Tuning a minibinder against a Marinomonas DUF4174 protein

A tryptophan on one strand of the target, together with a leucine and a valine from a helix, forms a hydrophobic patch at this binding site. The target is a DUF4174 domain-containing protein from Marinomonas, and the binder is a 64-residue miniprotein. Every structure and binding effect described here is computed, not measured.

Target sequence: MKMLYQAILFSLLWSLSVQASGLPTLSDLSRFRWENRLVLIDNDKNHTETLTWLVQKNAEVNGRDILWFILHQDSVATNYSGKITSDFASQVRQIYRIGQSQMLLIGKDGGVKSRLDQVDLQAIFTEIDAMPMRRREMRD

Starting binder: VSPGTKLVPAAAFTLVIKKEEVPDTIKEAERLLKKLTGVPHHIKAEPQAKNQFRFFVWREQKIQ

The binder's first strand pairs with the target strand running from Ser75 to Thr78. Its helix lies against the target helix around Thr52, and its second and third strands reach the target loop from Asn79 to Ile84. Each mutant is made from the running best, initially this starting binder.

What does p.Val16Trp do in the binder's first strand? Result: it scores far below the running best. Binder Val16 rests against target Val76, and its backbone hydrogen-bonds to target Ser75 and Val76. With tryptophan, no reliable binding arrangement emerges, perhaps because the large ring is hard to fit beside the paired strands.

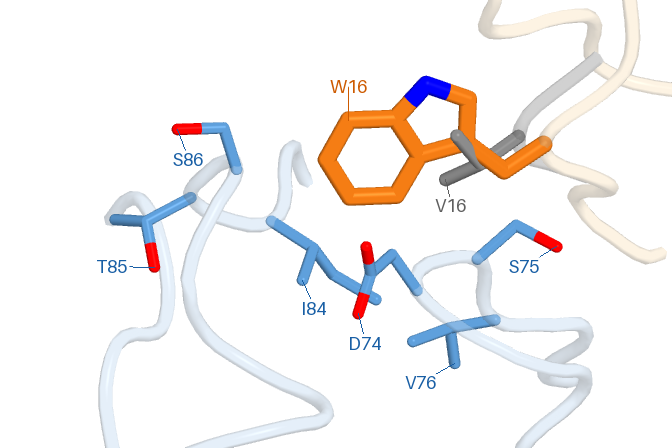
The site of p.Val16Trp, with the old side chain gray, the new one orange, and target residues including Ser75 and Val76 blue. Dashes in these pictures mark polar contacts in a single prediction; some don't hold up in repeat predictions, and the text doesn't count them.

How does p.Gln52Trp fare in the binder's third strand? Result: it is predicted to destabilize the complex greatly. Glutamine touches target Ile84 and hydrogen-bonds to its backbone. Tryptophan lies against target Lys83 and Ile84 without that bond, and binder Gln48 loses its bond to the backbone of target Ser81. A new contact between binder Glu28 and target Thr48 apparently cannot compensate.

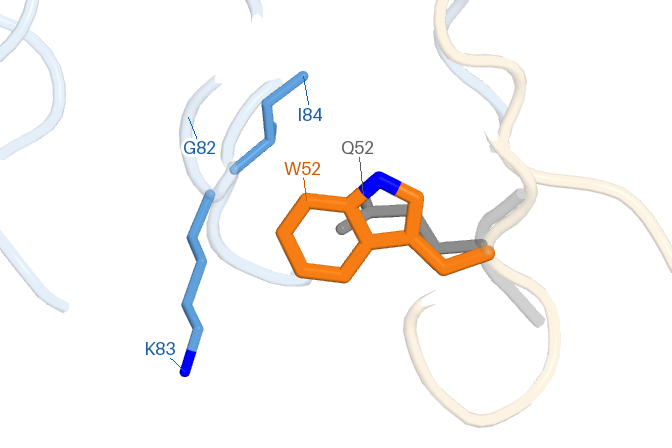
Binder mutation p.Gln52Trp beside target Gly82, Lys83 and Ile84.

What about p.Gln52Phe at the same position? Result: this is expected to hurt badly. The binder can no longer be placed with confidence. Phenylalanine's side chain cannot hydrogen-bond, so losing the link to the backbone of target Ile84 is a plausible cause.

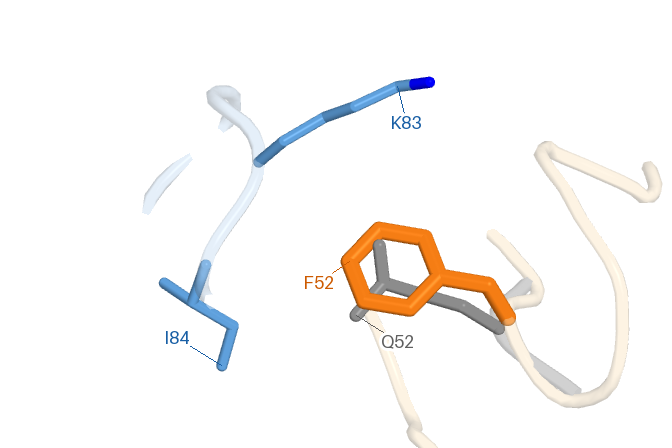
Target Lys83 and Ile84 near p.Gln52Phe.

What follows from p.Arg54Glu, also in the third strand? Result: the mutant scores far below the running best. Binder Arg54 leans on target Ser81, whereas glutamate leaves the binding mode uncertain. The side chain shortens and reverses its charge, and either could matter.

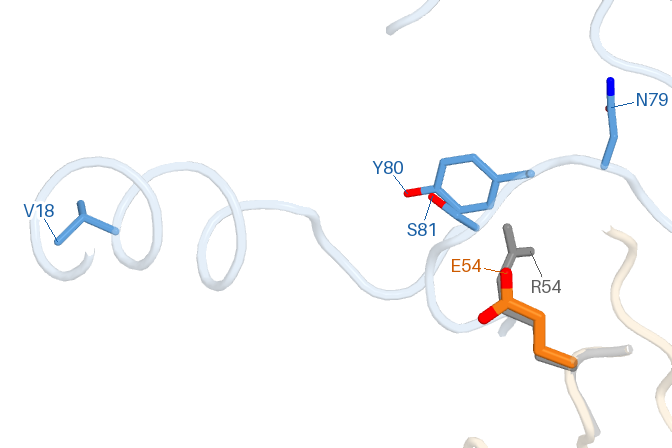
A view of p.Arg54Glu with target Asn79, Tyr80 and Ser81.

How does the binder's helix respond to p.Thr37Leu? Result: a large destabilization of the complex is predicted. Threonine only grazes target Gln56, and leucine makes fuller contact. However, binder Leu33 loses that same glutamine, and binder Leu32 loses target Glu49. The larger side chain may gain its contact at its neighbors' expense.

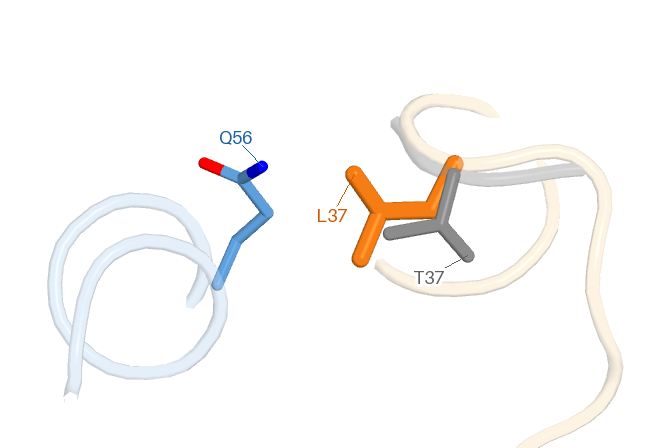
Binder mutation p.Thr37Leu next to target Gln56.

What does p.Leu32Met do in the same helix? Result: it scores above the running best and is carried forward. Methionine meets target Thr48, Glu49 and Thr52, just as leucine does. Nearby, target Gln56 trades binder Leu33 for binder Leu36 and Thr37. Binder Leu36 leaves target Thr52, and binder Val16 loses its bond to target Ser75. A flexible, unbranched side chain may let the helices settle together differently.

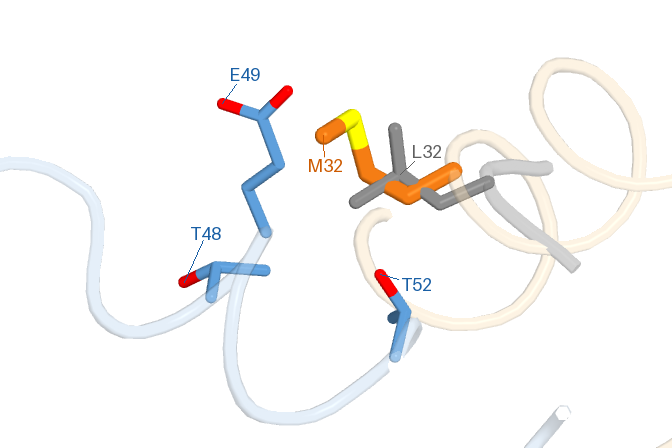
Target Thr48, Glu49 and Thr52 around p.Leu32Met.

How does p.Met32His compare? Result: it scores about level with the running best, so methionine stays. Histidine keeps the same target partners, and binder Gln52 gains contact with target Lys83. This polar stretch of the target helix seems to accept quite different side chains.

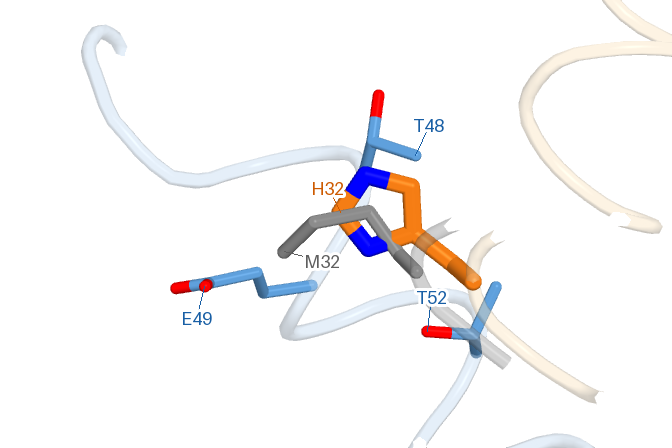
Binder mutation p.Met32His with target Thr48, Glu49 and Thr52.

What does p.Val16Trp do with binder Met32 in place? Result: it is expected to hurt severely. This time the complex can be modelled: tryptophan touches target Ser75, Val76 and Ser86 and keeps the backbone pairing with Val76. Binder Leu7 and Leu15 gain hydrophobic contacts, but binder Thr14 loses its bond to the backbone of target Tyr80. The added bulk may strain the strand farther along.

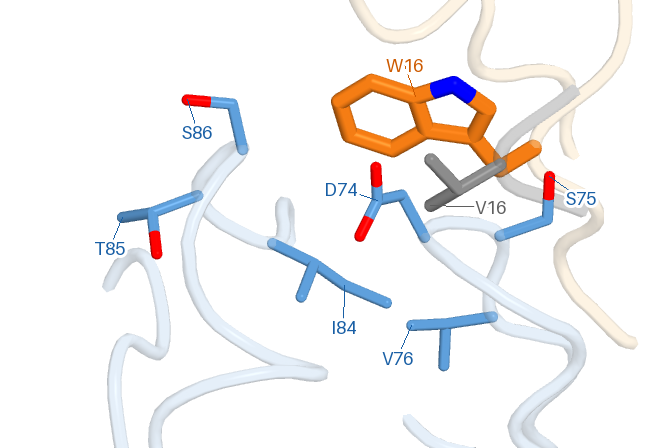
A view of p.Val16Trp among target Ser75, Val76 and Ser86.

What happens with p.Gln52Asp in the third strand? Result: it scores far below the running best. No dependable model of the complex emerges. Aspartate is shorter than glutamine and lacks its hydrogen-bond donor, which suggests that polarity alone does not satisfy the backbone of target Ile84.

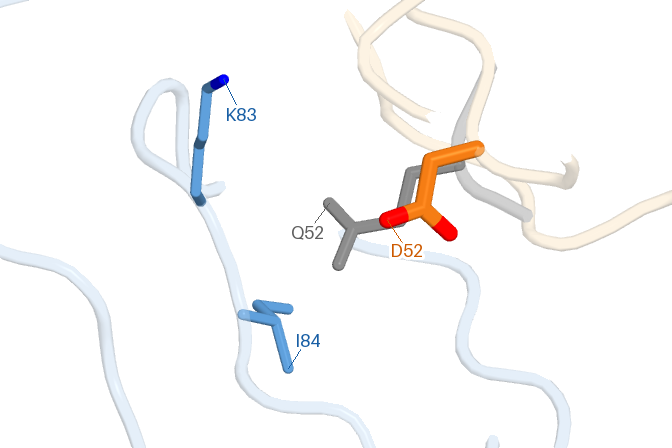
Target Lys83 and Ile84 beside p.Gln52Asp.

How does p.Leu33Ile fare in the binder's helix? Result: it is predicted to destabilize the complex. Leucine reaches target Thr52 and Val55, while isoleucine keeps only Thr52, although binder Val16 regains its bond to target Ser75. Branching closer to the backbone probably keeps the side chain from reaching the hydrophobic patch.

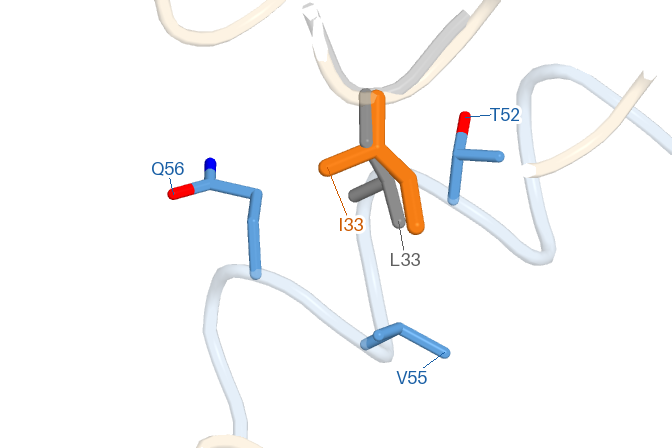
Binder mutation p.Leu33Ile with target Thr52, Val55 and Gln56.

What is the effect of p.Arg54His in the third strand? Result: it is expected to hurt greatly. In the running best, arginine touches target Ser81 and hydrogen-bonds to the backbone of target Tyr80. Histidine instead bonds to the backbones of target Gly82 and Ile84 and touches Lys83 and Ile84. The binder shifts, its Leu36 moving from target Gln56 to Thr52, so the new bonds may come with a poorer overall fit.

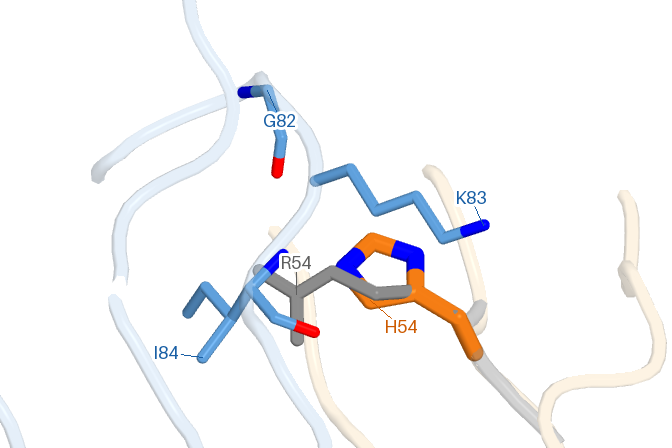
Mutation p.Arg54His near target Gly82, Lys83 and Ile84, with the old binder overlaid on the new pose.

What does p.Gln52Gly do in the same strand? Result: the complex is predicted to be strongly destabilized. Glycine has no side chain to offer target Ile84, and the binder's placement becomes uncertain. With aromatic, acidic and minimal replacements all faring poorly, glutamine's reach and amide group look important.

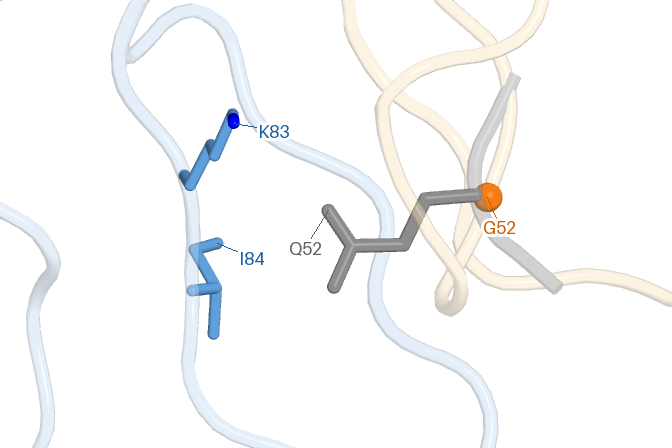
The site of p.Gln52Gly with target Lys83 and Ile84.

And p.Arg54Gly, two residues along? Result: it scores far below the running best. The side chain that meets target Tyr80 and Ser81 is gone, and no convincing arrangement is found. Like glutamate and histidine, glycine may simply lack arginine's reach, and it could also loosen the strand.

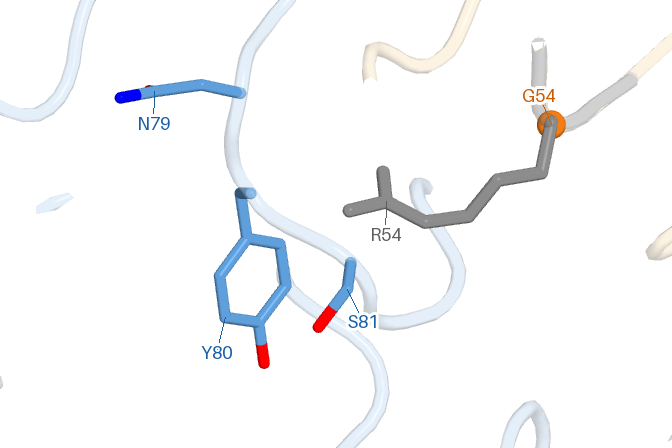
Target Asn79, Tyr80 and Ser81 around p.Arg54Gly.

How does p.Phe56Asp fare farther along the third strand? Result: it is expected to hurt. Phenylalanine lies against target Trp14, whereas aspartate, a poor match for an aromatic surface, finds no lasting partner. Among other rearrangements, binder Arg54 loses target Tyr80 and Ser81, so part of the cost may be indirect.

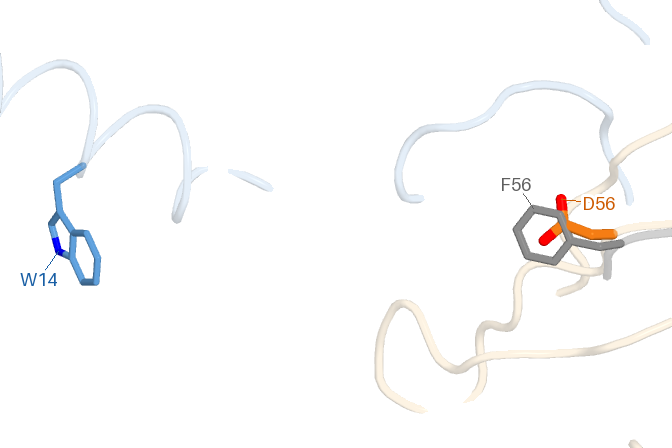
Binder mutation p.Phe56Asp beside target Trp14.

What comes of p.Leu15Ile in the first strand? Result: it is predicted to stabilize the complex and joins Met32 in the running best. Both side chains touch target Ala77. Binder Val16 regains its bond to target Ser75 but loses its packing against Val76, binder Glu28 meets target Thr48, binder Leu36 moves from target Gln56 to Thr52, and binder Arg54 loses its bond to target Tyr80. These mixed changes do not clearly explain the gain, though isoleucine's preference for strands may contribute.

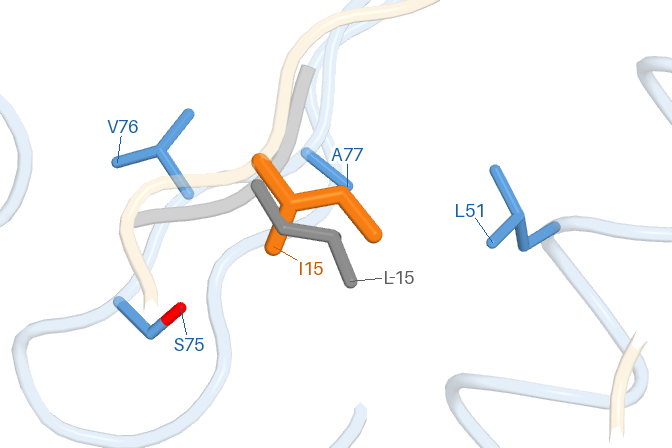
A view of p.Leu15Ile with target Leu51, Ser75, Val76 and Ala77.

What does p.Ala29Leu do in the binder's helix? Result: it is expected to help and is carried forward. Alanine only brushes target Thr48 and Thr52, while leucine reaches target Leu51. Binder Leu36 regains target Gln56, although binder Met32 loses target Thr52 and binder Val57 eases away from target Val55. Covering more of the hydrophobic patch probably outweighs those losses.

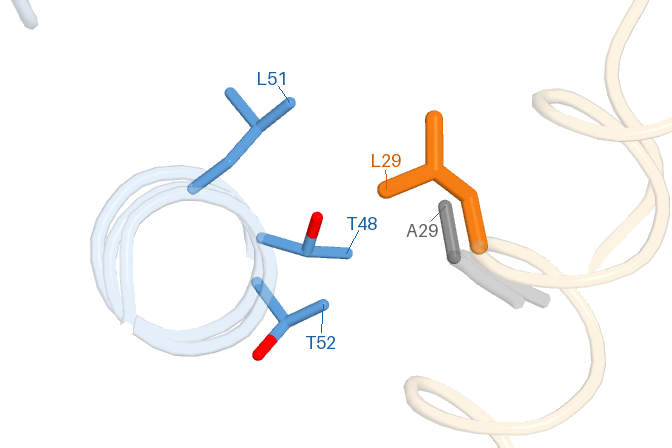
Target Thr48, Leu51 and Thr52 around p.Ala29Leu.

How does p.Val57Ile fare in the third strand? Result: it scores below the running best. Valine now scarcely reaches target Val55, and the larger isoleucine restores that contact. The contacts do not explain the drop, a reminder that closing a gap need not improve a design.

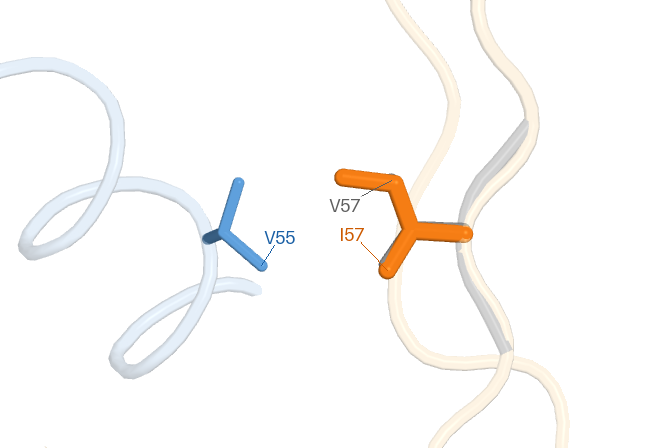
Binder mutation p.Val57Ile next to target Val55.

What is the effect of p.Phe13Asn in the first strand? Result: it is predicted to destabilize the complex severely. Binder Phe13 nestles against target Leu51, Val55 and Trp68. With asparagine, the binder has no well-defined placement, probably because a small polar amide cannot replace a ring on this hydrophobic patch.

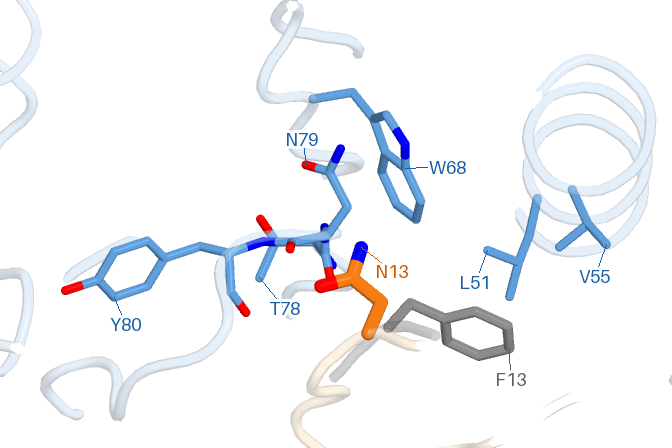
Mutation p.Phe13Asn near target Leu51, Val55 and Trp68, with the mutant overlaid on the earlier design's pose.

The overall best design is p.Leu15Ile/p.Ala29Leu/p.Leu32Met. It scores far above the starting binder, and its interface is predicted with confidence.

Final binder: VSPGTKLVPAAAFTIVIKKEEVPDTIKELERMLKKLTGVPHHIKAEPQAKNQFRFFVWREQKIQ

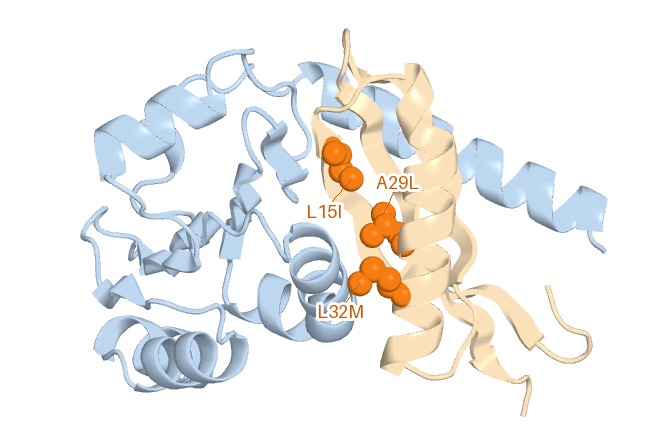
The whole final complex, with the target pale blue, the binder pale orange, and side chains that differ from the start as orange spheres.

Against this target, the predictions favor a binder strand whose Thr14 and Val16 pair through their backbones with target Thr78 and Val76. Along that strand they favor a hydrophobic ring at position 13, facing target Leu51, Val55 and Trp68, and beta-branched residues at 15 and 16. On the binder helix, they favor leucines at 29 and 33 to reach target Leu51 and Val55, with methionine or histidine at 32. At the target loop, they favor long hydrogen-bond donors: in the final model, binder Gln52 and Arg54 bond to the backbones of target Ile84 and Tyr80.

The predictions argue against replacing binder Gln52 or Arg54, putting tryptophan at 16, or trading binder Phe13 or Phe56 for a small polar residue. They also disfavor isoleucine at binder position 33 or 57 and leucine at 37. Added hydrophobic bulk is expected to help selectively, as at position 29, where it reaches target Leu51.